Mutational analysis of an antibody Fv against a Moraxella transcriptional regulator

The target was a transcriptional regulator from an unclassified Moraxella, possibly a single domain of it.

Target sequence: MNNIDALIQHYGSQELLAKALGVTQGAISQWKTGKTTISPTNALKIEKITDGKFKAVDLCPQLIEIEKLKAPSGN

Starting Fv, numbered sequentially along each chain: VH: EVQLQQSGAELVRPGSSVKISCKGSGYNFTIHPMNWVKQRPGQGLEWIGQINPKFDDANYNGKFKGKATLTADKSSSTAYMQLSSLTSEDSAVYFCASDSTTDVTAIEFWGQGTSVTVSS VL: DIVLTQSPASLTVSLGQRATISCRASESVSFDGKSYVHWYQQKPGQPPKLLIYRASSLQSGIPARFSGSGSRTDFTLTINPVEADDVATYYCQQNFDFPLTFGGGTKLEIK

Here is the predicted structure of the unmutated complex.
Amino acid sequence: MNNIDALIQHYGSQELLAKALGVTQGAISQWKTGKTTISPTNALKIEKITDGKFKAVDLCPQLIEIEKLKAPSGN
Amino acid sequence: EVQLQQSGAELVRPGSSVKISCKGSGYNFTIHPMNWVKQRPGQGLEWIGQINPKFDDANYNGKFKGKATLTADKSSSTAYMQLSSLTSEDSAVYFCASDSTTDVTAIEFWGQGTSVTVSS
Amino acid sequence: DIVLTQSPASLTVSLGQRATISCRASESVSFDGKSYVHWYQQKPGQPPKLLIYRASSLQSGIPARFSGSGSRTDFTLTINPVEADDVATYYCQQNFDFPLTFGGGTKLEIK
Repeated sequence: MNNIDALIQHYGSQELLAKALGVTQGAISQWKTGKTTISPTNALKIEKITDGKFKAVDLCPQLIEIEKLKAPSGN
Repeated sequence: EVQLQQSGAELVRPGSSVKISCKGSGYNFTIHPMNWVKQRPGQGLEWIGQINPKFDDANYNGKFKGKATLTADKSSSTAYMQLSSLTSEDSAVYFCASDSTTDVTAIEFWGQGTSVTVSS
Repeated sequence: DIVLTQSPASLTVSLGQRATISCRASESVSFDGKSYVHWYQQKPGQPPKLLIYRASSLQSGIPARFSGSGSRTDFTLTINPVEADDVATYYCQQNFDFPLTFGGGTKLEIK
């Protein structure tokens, strides 16, 4: 089960997922078919509303590179 | 019972701004986007945009960017639309509208409308 | 933007007759067997009222004489039989993609 299908199942439908995120059905369809990828903003929203069940970096791998551009940890 | 109560009619001068309100009750205001729709006299319906109170962000029809500003106050369950730089083209009835409280995402609940009249 | 074109712009029918209103989208508003077009009724001085959602699903509290059909780009609202209370303007609306858009409306009158 890929990430988008699992996310749809978690919410029960594409419609409920779209409502929870404030996006359109067209956006969900494009993610499901792979026509577009989930944006960093939407990936972060998904992680927040699922209380971390879905990780933003798993939905949008570009966030890994974005985090590298932020200040690195001093540890 | 779901209700959307809008503020009263506005008579304003060209070049000014107006802010109209829409108070939601009987449902969870925070998780349902609030839409704003314009209807000029004798004309059809035109979507202005929607505010998502949960994320405090808005999506606008490009025709209304710079004209309309959408905000929401979760603590009072009230959405606001500010219209700036008013002209006679802004004279219309403005509706707030929210989707169903069920798993249906179609807009179901509508306010009664707020008439804005811009007179020179 | 997805443009919704309604036809006819106005329609006059006799009580008890069938009224048929068309809505055509400039691009598909369907995905995975669902169509994201909705139908509204609006009477003068009132806000719109939801009749049909997702092309063919009857909203709670709406009489069964209202029905909807269609997919992808071509959608139809049918009122059969037409009653006096049905005098109104009817709009289709899509929420498949932003901006949300409405059809131009169809005014129904009874002769």

All structures and statements about binding came from computational prediction, and none was measured.

1. VH F55Q was predicted to push binding downward. In CDR-H2, F55 had rested against target L21, K45 and I49. Glutamine kept the K45 contact and hydrogen-bonded to the backbone of target A20, but left both aliphatic residues, and the neighbouring VH K54 also lost I49. The new polar bond apparently could not replace this hydrophobic contact, and the starting design remained the incumbent.

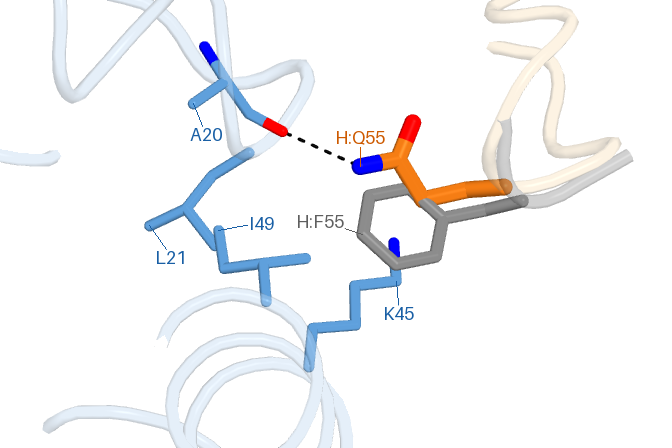
VH F55Q with target A20, L21, K45 and I49; in all close-ups the old side chain is gray, the new one orange and the target's residues blue. Throughout, dashed lines are the polar contacts of just the one model drawn; the text counts only contacts that most of the models share.

2. All told, the VH D103W variant was expected to bind the target more weakly. D103, in CDR-H3, had lain against target L16. Although a leucine might seem to invite a hydrophobic partner, the tryptophan variant could not be placed reliably on the target. The indole may have been too bulky, but no contacts were available to confirm this.

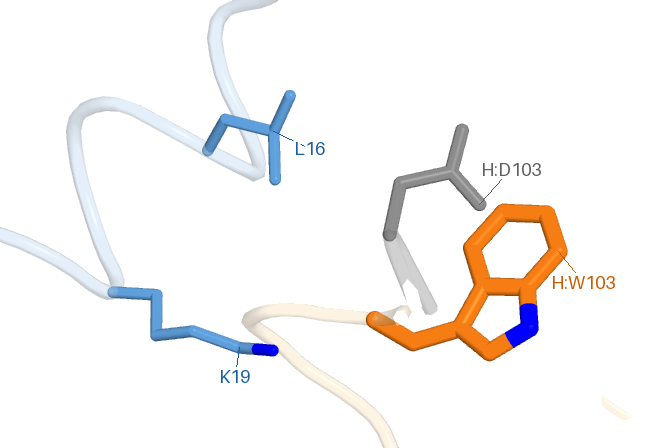
VH D103W laid onto the earlier design's pose, with target L16 and K19.

3. As a result of VH F55Y with VL F31M/F96L, much predicted affinity was lost. Besides VH F55, this altered VL F31 in CDR-L1, which had covered target Q14, S29, K32 and T33, and VL F96 in CDR-L3, which had lain against target Q25 and G26. No dependable complex emerged. Changing three interface phenylalanines together probably disturbed too much of the fit, though their separate effects were unknown.

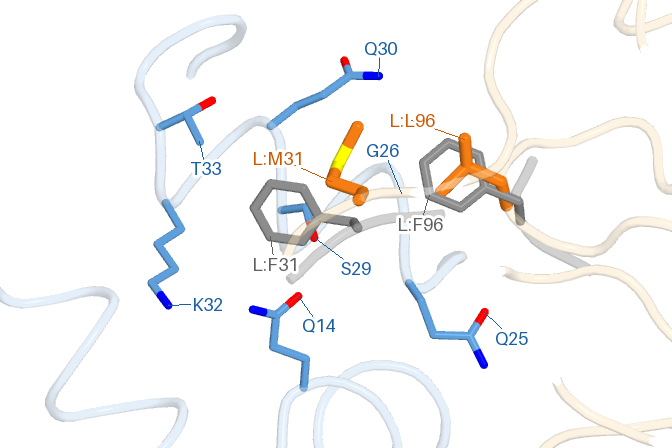
VL F31M and F96L with target Q14, Q25, G26, S29, Q30, K32 and T33.

4. VH D57K drove computed binding sharply downward. D57, in CDR-H2, had formed a salt bridge with target K45. The variant's binding mode was uncertain, but charge reversal offered a likely explanation, since it removed the bridge and would have set two lysines opposite each other.

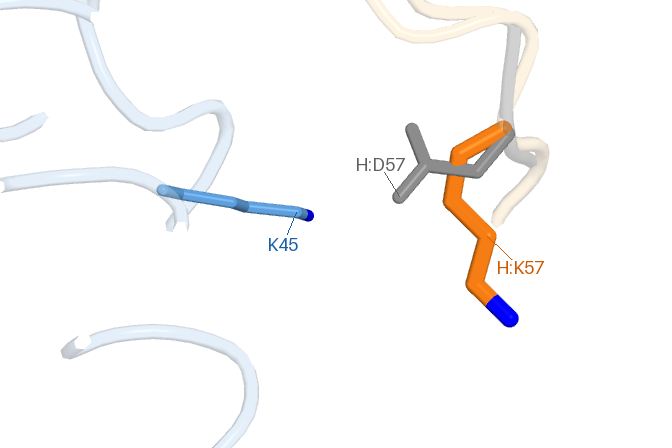
VH D57K laid onto the earlier design's pose, with target K45.

5. The variant combining VH N52L/F55Y with VL D32F was predicted to bind more weakly. VH N52 had only grazed target L21 and G22, whereas VL D32 had hydrogen-bonded to target Q14 and paired with target K32. Phenylalanine could form neither bond, and VH F55 had again acquired a hydroxyl. Without a trustworthy model of the complex, the loss could not be assigned to one mutation.

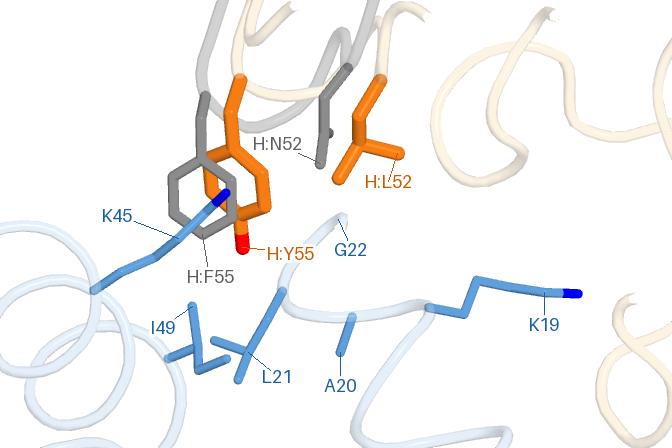
VH N52L and F55Y with target K19, A20, L21, G22, K45 and I49.

6. With VH K54W/D57Q and VL D32T, expected affinity fell steeply. Tryptophan replaced a lysine that had rested on target I49, while the other two mutations neutralised the binder's partners for target K45 and K32. The variant found no well-defined position on the target. Losing both salt bridges was a plausible cause, although the tryptophan may have contributed.

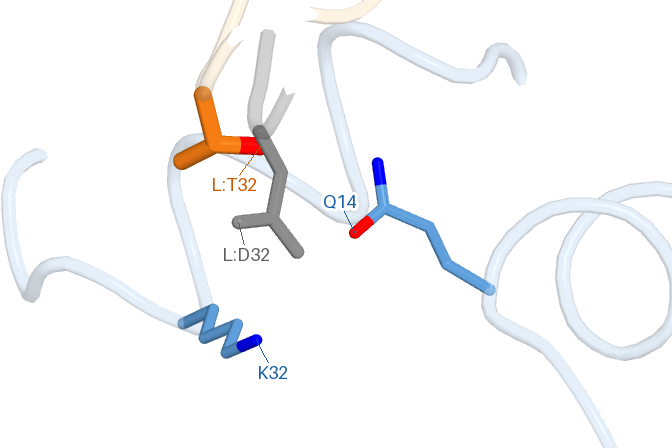
VL D32T with target Q14 and K32.

7. VL D32E pushed predicted binding upward. Glutamate preserved both the hydrogen bond to target Q14 and the salt bridge with target K32, and nearby VL Y36 gained a hydrogen bond to target Q25. The extra methylene may have let the carboxylate reach its partners more comfortably. This variant became the incumbent.

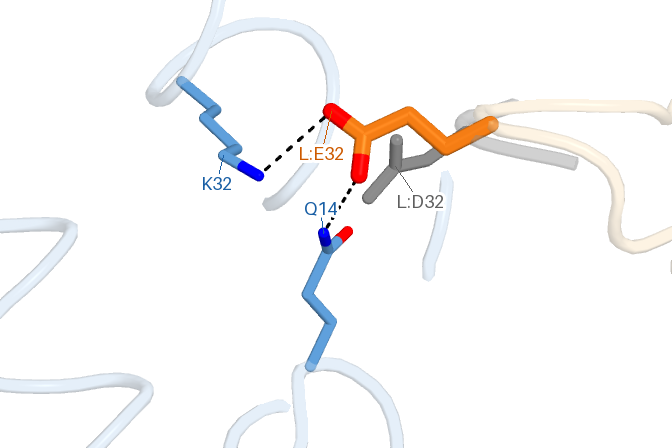
VL D32E with target Q14 and K32.

8. Overall, the VL Y36F variant was computed to bind the target more strongly. This CDR-L1 tyrosine had hydrogen-bonded to target E15 and Q25, and phenylalanine kept the close contact with both while giving up those bonds. The salt bridge from VL K34 to target E15 also disappeared, as did a hydrogen bond from VH H32 to target K19. However, VH T105 now bonded to target E15 through both backbone and side chain. Removing the hydroxyl seemed to free that glutamate for a better arrangement with CDR-H3, and the mutation was carried forward alongside VL D32E.

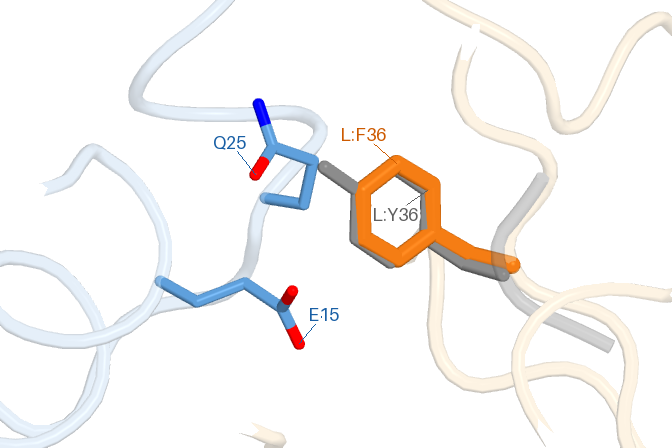
VL Y36F with target E15 and Q25.

9. As a result of VH I31V/N52M/K54N, predicted affinity was gained. Position 31, in CDR-H1, stayed marginal to target K19. M52 settled against target G22, which asparagine had only brushed, while N54 largely withdrew from target I49. VH Q50 gained a hydrogen bond to the G22 backbone. Target K19 lost its contact with VH H32 but engaged VH T105 and the backbone of VH V104. A closer fit around these two target residues may have explained the gain, though no mutation was tested alone. All three entered the incumbent.

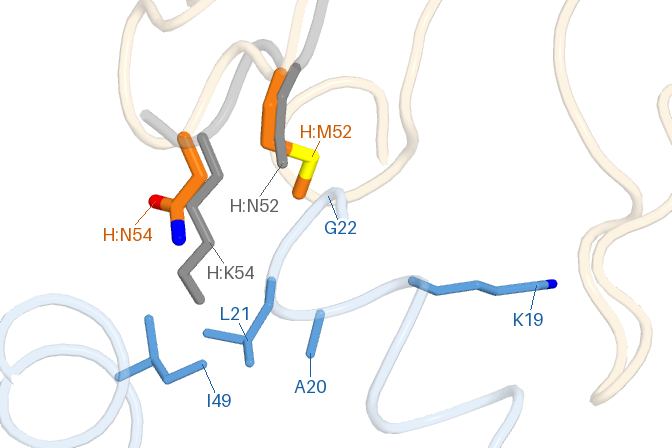
VH N52M and K54N with target K19, A20, L21, G22 and I49.

10. VH S100G with VL F31Y/F36Y sent modelled binding far downward. Glycine retained the backbone hydrogen bond from VH position 100 to target K19, but VL Y31 kept only target S29 and T33, losing Q14 and K32. The restored VL Y36 bonded to target E15 again, the VL K34 salt bridge returned, and VH T105 lost both its bonds to E15. VH V104 also released target K19. This reversal agreed with trial 8, although the other mutations may have shared in the loss.

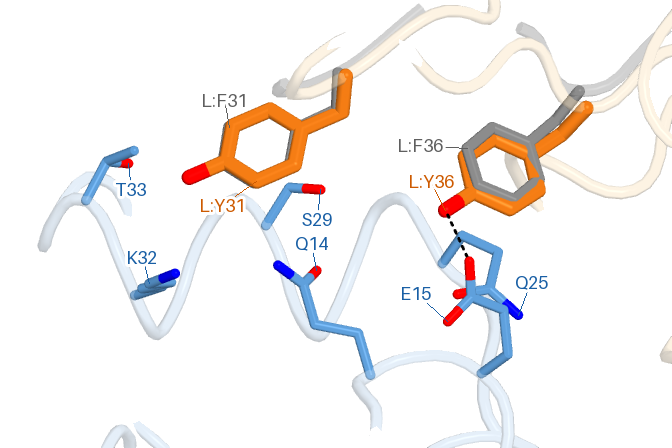
VL F31Y and F36Y with target Q14, E15, Q25, S29, K32 and T33.

11. The VH F55H variant was expected to bind far more weakly. Like glutamine, histidine bonded to the target A20 backbone and kept K45 while abandoning L21 and I49. The bonds from VH Q50 to target G22 and from VH V104 to target K19 also vanished. A smaller, more polar ring appeared unable to hold the hydrophobic patch.

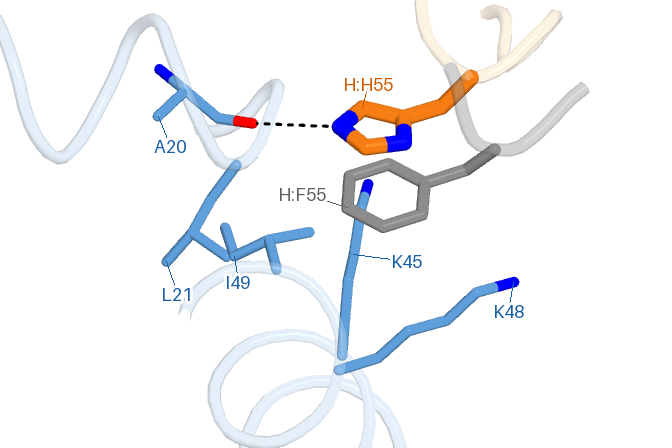
VH F55H with target A20, L21, K45, K48 and I49.

12. Following VH D99T with VL R54N/N95S, a large amount of computed affinity was lost. VH D99 in CDR-H3 had formed a salt bridge with target K19, and VL R54 in CDR-L2 another with target E15. Threonine scarcely reached its partner and asparagine made no stable contact, while VL position 95 remained peripheral. VH T105 also lost its bonds to E15. The two missing charge pairs probably dominated, despite a renewed bridge from VL K34 to E15.

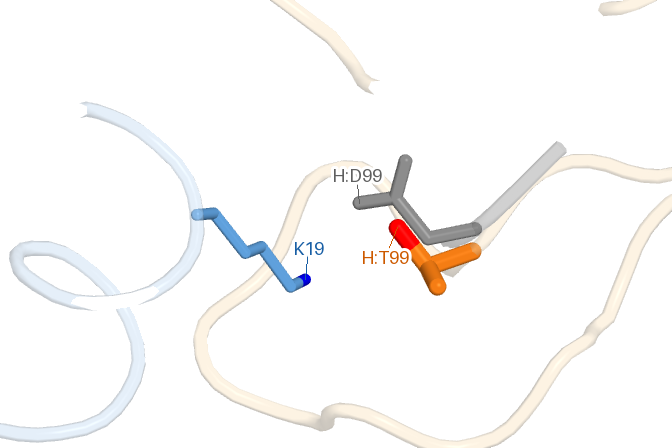
VH D99T with target K19.

13. VH N54S/T105I with VL D97V moved predicted binding downward. VH position 54 and VL position 97 had made only glancing contacts, and these dwindled further. VH I105 kept the backbone bond to target E15 but lacked threonine's hydroxyl bond and no longer lay against target K19. VH Q50 also lost its bond to target G22. The hydroxyl was a reasonable suspect, though its effect was not isolated.

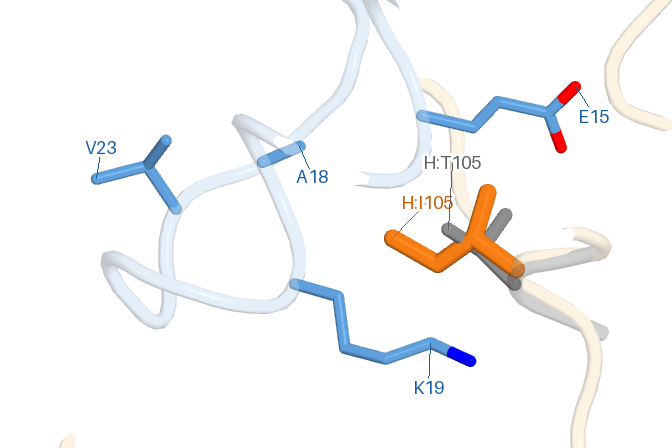
VH T105I with target E15, A18, K19 and V23.

14. Taken together, VH F55V/D57S and VL D97I gave a variant predicted to bind much more weakly. No credible binding mode was obtained. VL D97 had been peripheral, so the likelier cause lay in CDR-H2, where the ring against target L21 and I49 and the charge facing target K45 were both removed.

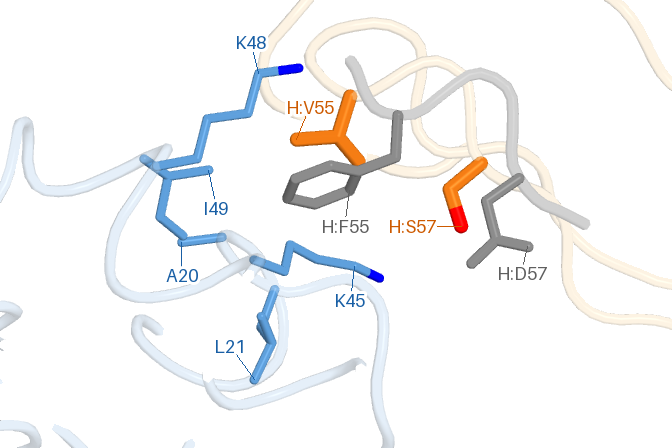
VH F55V and D57S with target A20, L21, K45, K48 and I49.

15. As a result of VH F55W, expected affinity was lost. Tryptophan retained target K45 and I49, reached K48 and bonded to the A20 backbone, but lost L21, while VH Q50 lost its bond to target G22. Glutamine, histidine and tryptophan had thus all exchanged L21 for the A20 bond, suggesting that contact with the leucine mattered more. The incumbent was retained.

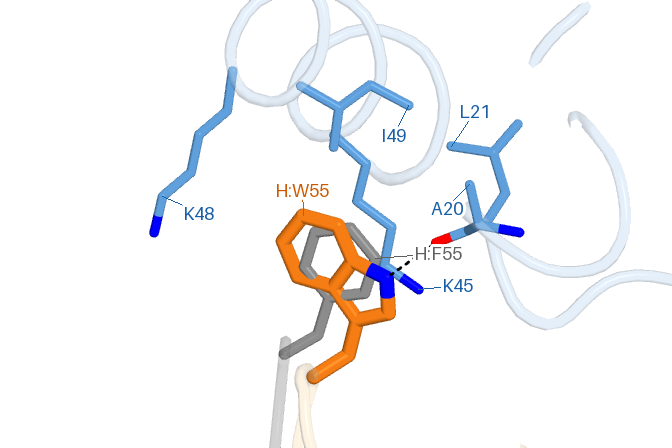
VH F55W with target A20, L21, K45, K48 and I49.

The best design was that of trial 9, carrying VH I31V/N52M/K54N and VL D32E/Y36F. It was predicted to bind far more strongly than the starting Fv, with a confidently modelled interface.

Final sequence: VH: EVQLQQSGAELVRPGSSVKISCKGSGYNFTVHPMNWVKQRPGQGLEWIGQIMPNFDDANYNGKFKGKATLTADKSSSTAYMQLSSLTSEDSAVYFCASDSTTDVTAIEFWGQGTSVTVSS VL: DIVLTQSPASLTVSLGQRATISCRASESVSFEGKSFVHWYQQKPGQPPKLLIYRASSLQSGIPARFSGSGSRTDFTLTINPVEADDVATYYCQQNFDFPLTFGGGTKLEIK

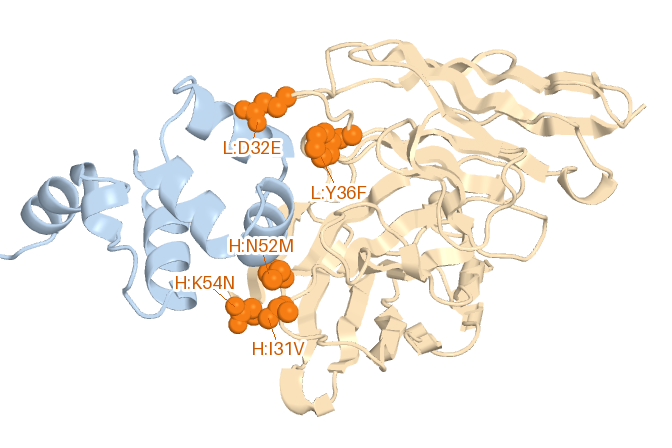
The final complex, with the target pale blue, the binder pale orange and side chains that differ from the start as orange spheres.

The predictions favoured a binder that met the target's charges with opposite ones: VH D57 at K45, VH D99 at K19, VL E32 at K32 and VL R54 at E15. Target K19 was further held by the CDR-H3 backbone at VH S100, T102 and V104. Target E15 was best served by hydrogen bonds from VH T105, with a hydroxyl-free ring at VL position 36. The patch formed by target L21, K45 and I49 preferred phenylalanine at VH position 55, and VH Q50 and M52 engaged the adjacent G22. VL F31, F96 and F98 supplied aromatic cover from target T24 to T33, although none was varied alone. The models disfavoured reversing or neutralising the paired charges, placing tryptophan at VH position 103, and trading the hydrophobic fit of VH F55 for an added hydrogen bond.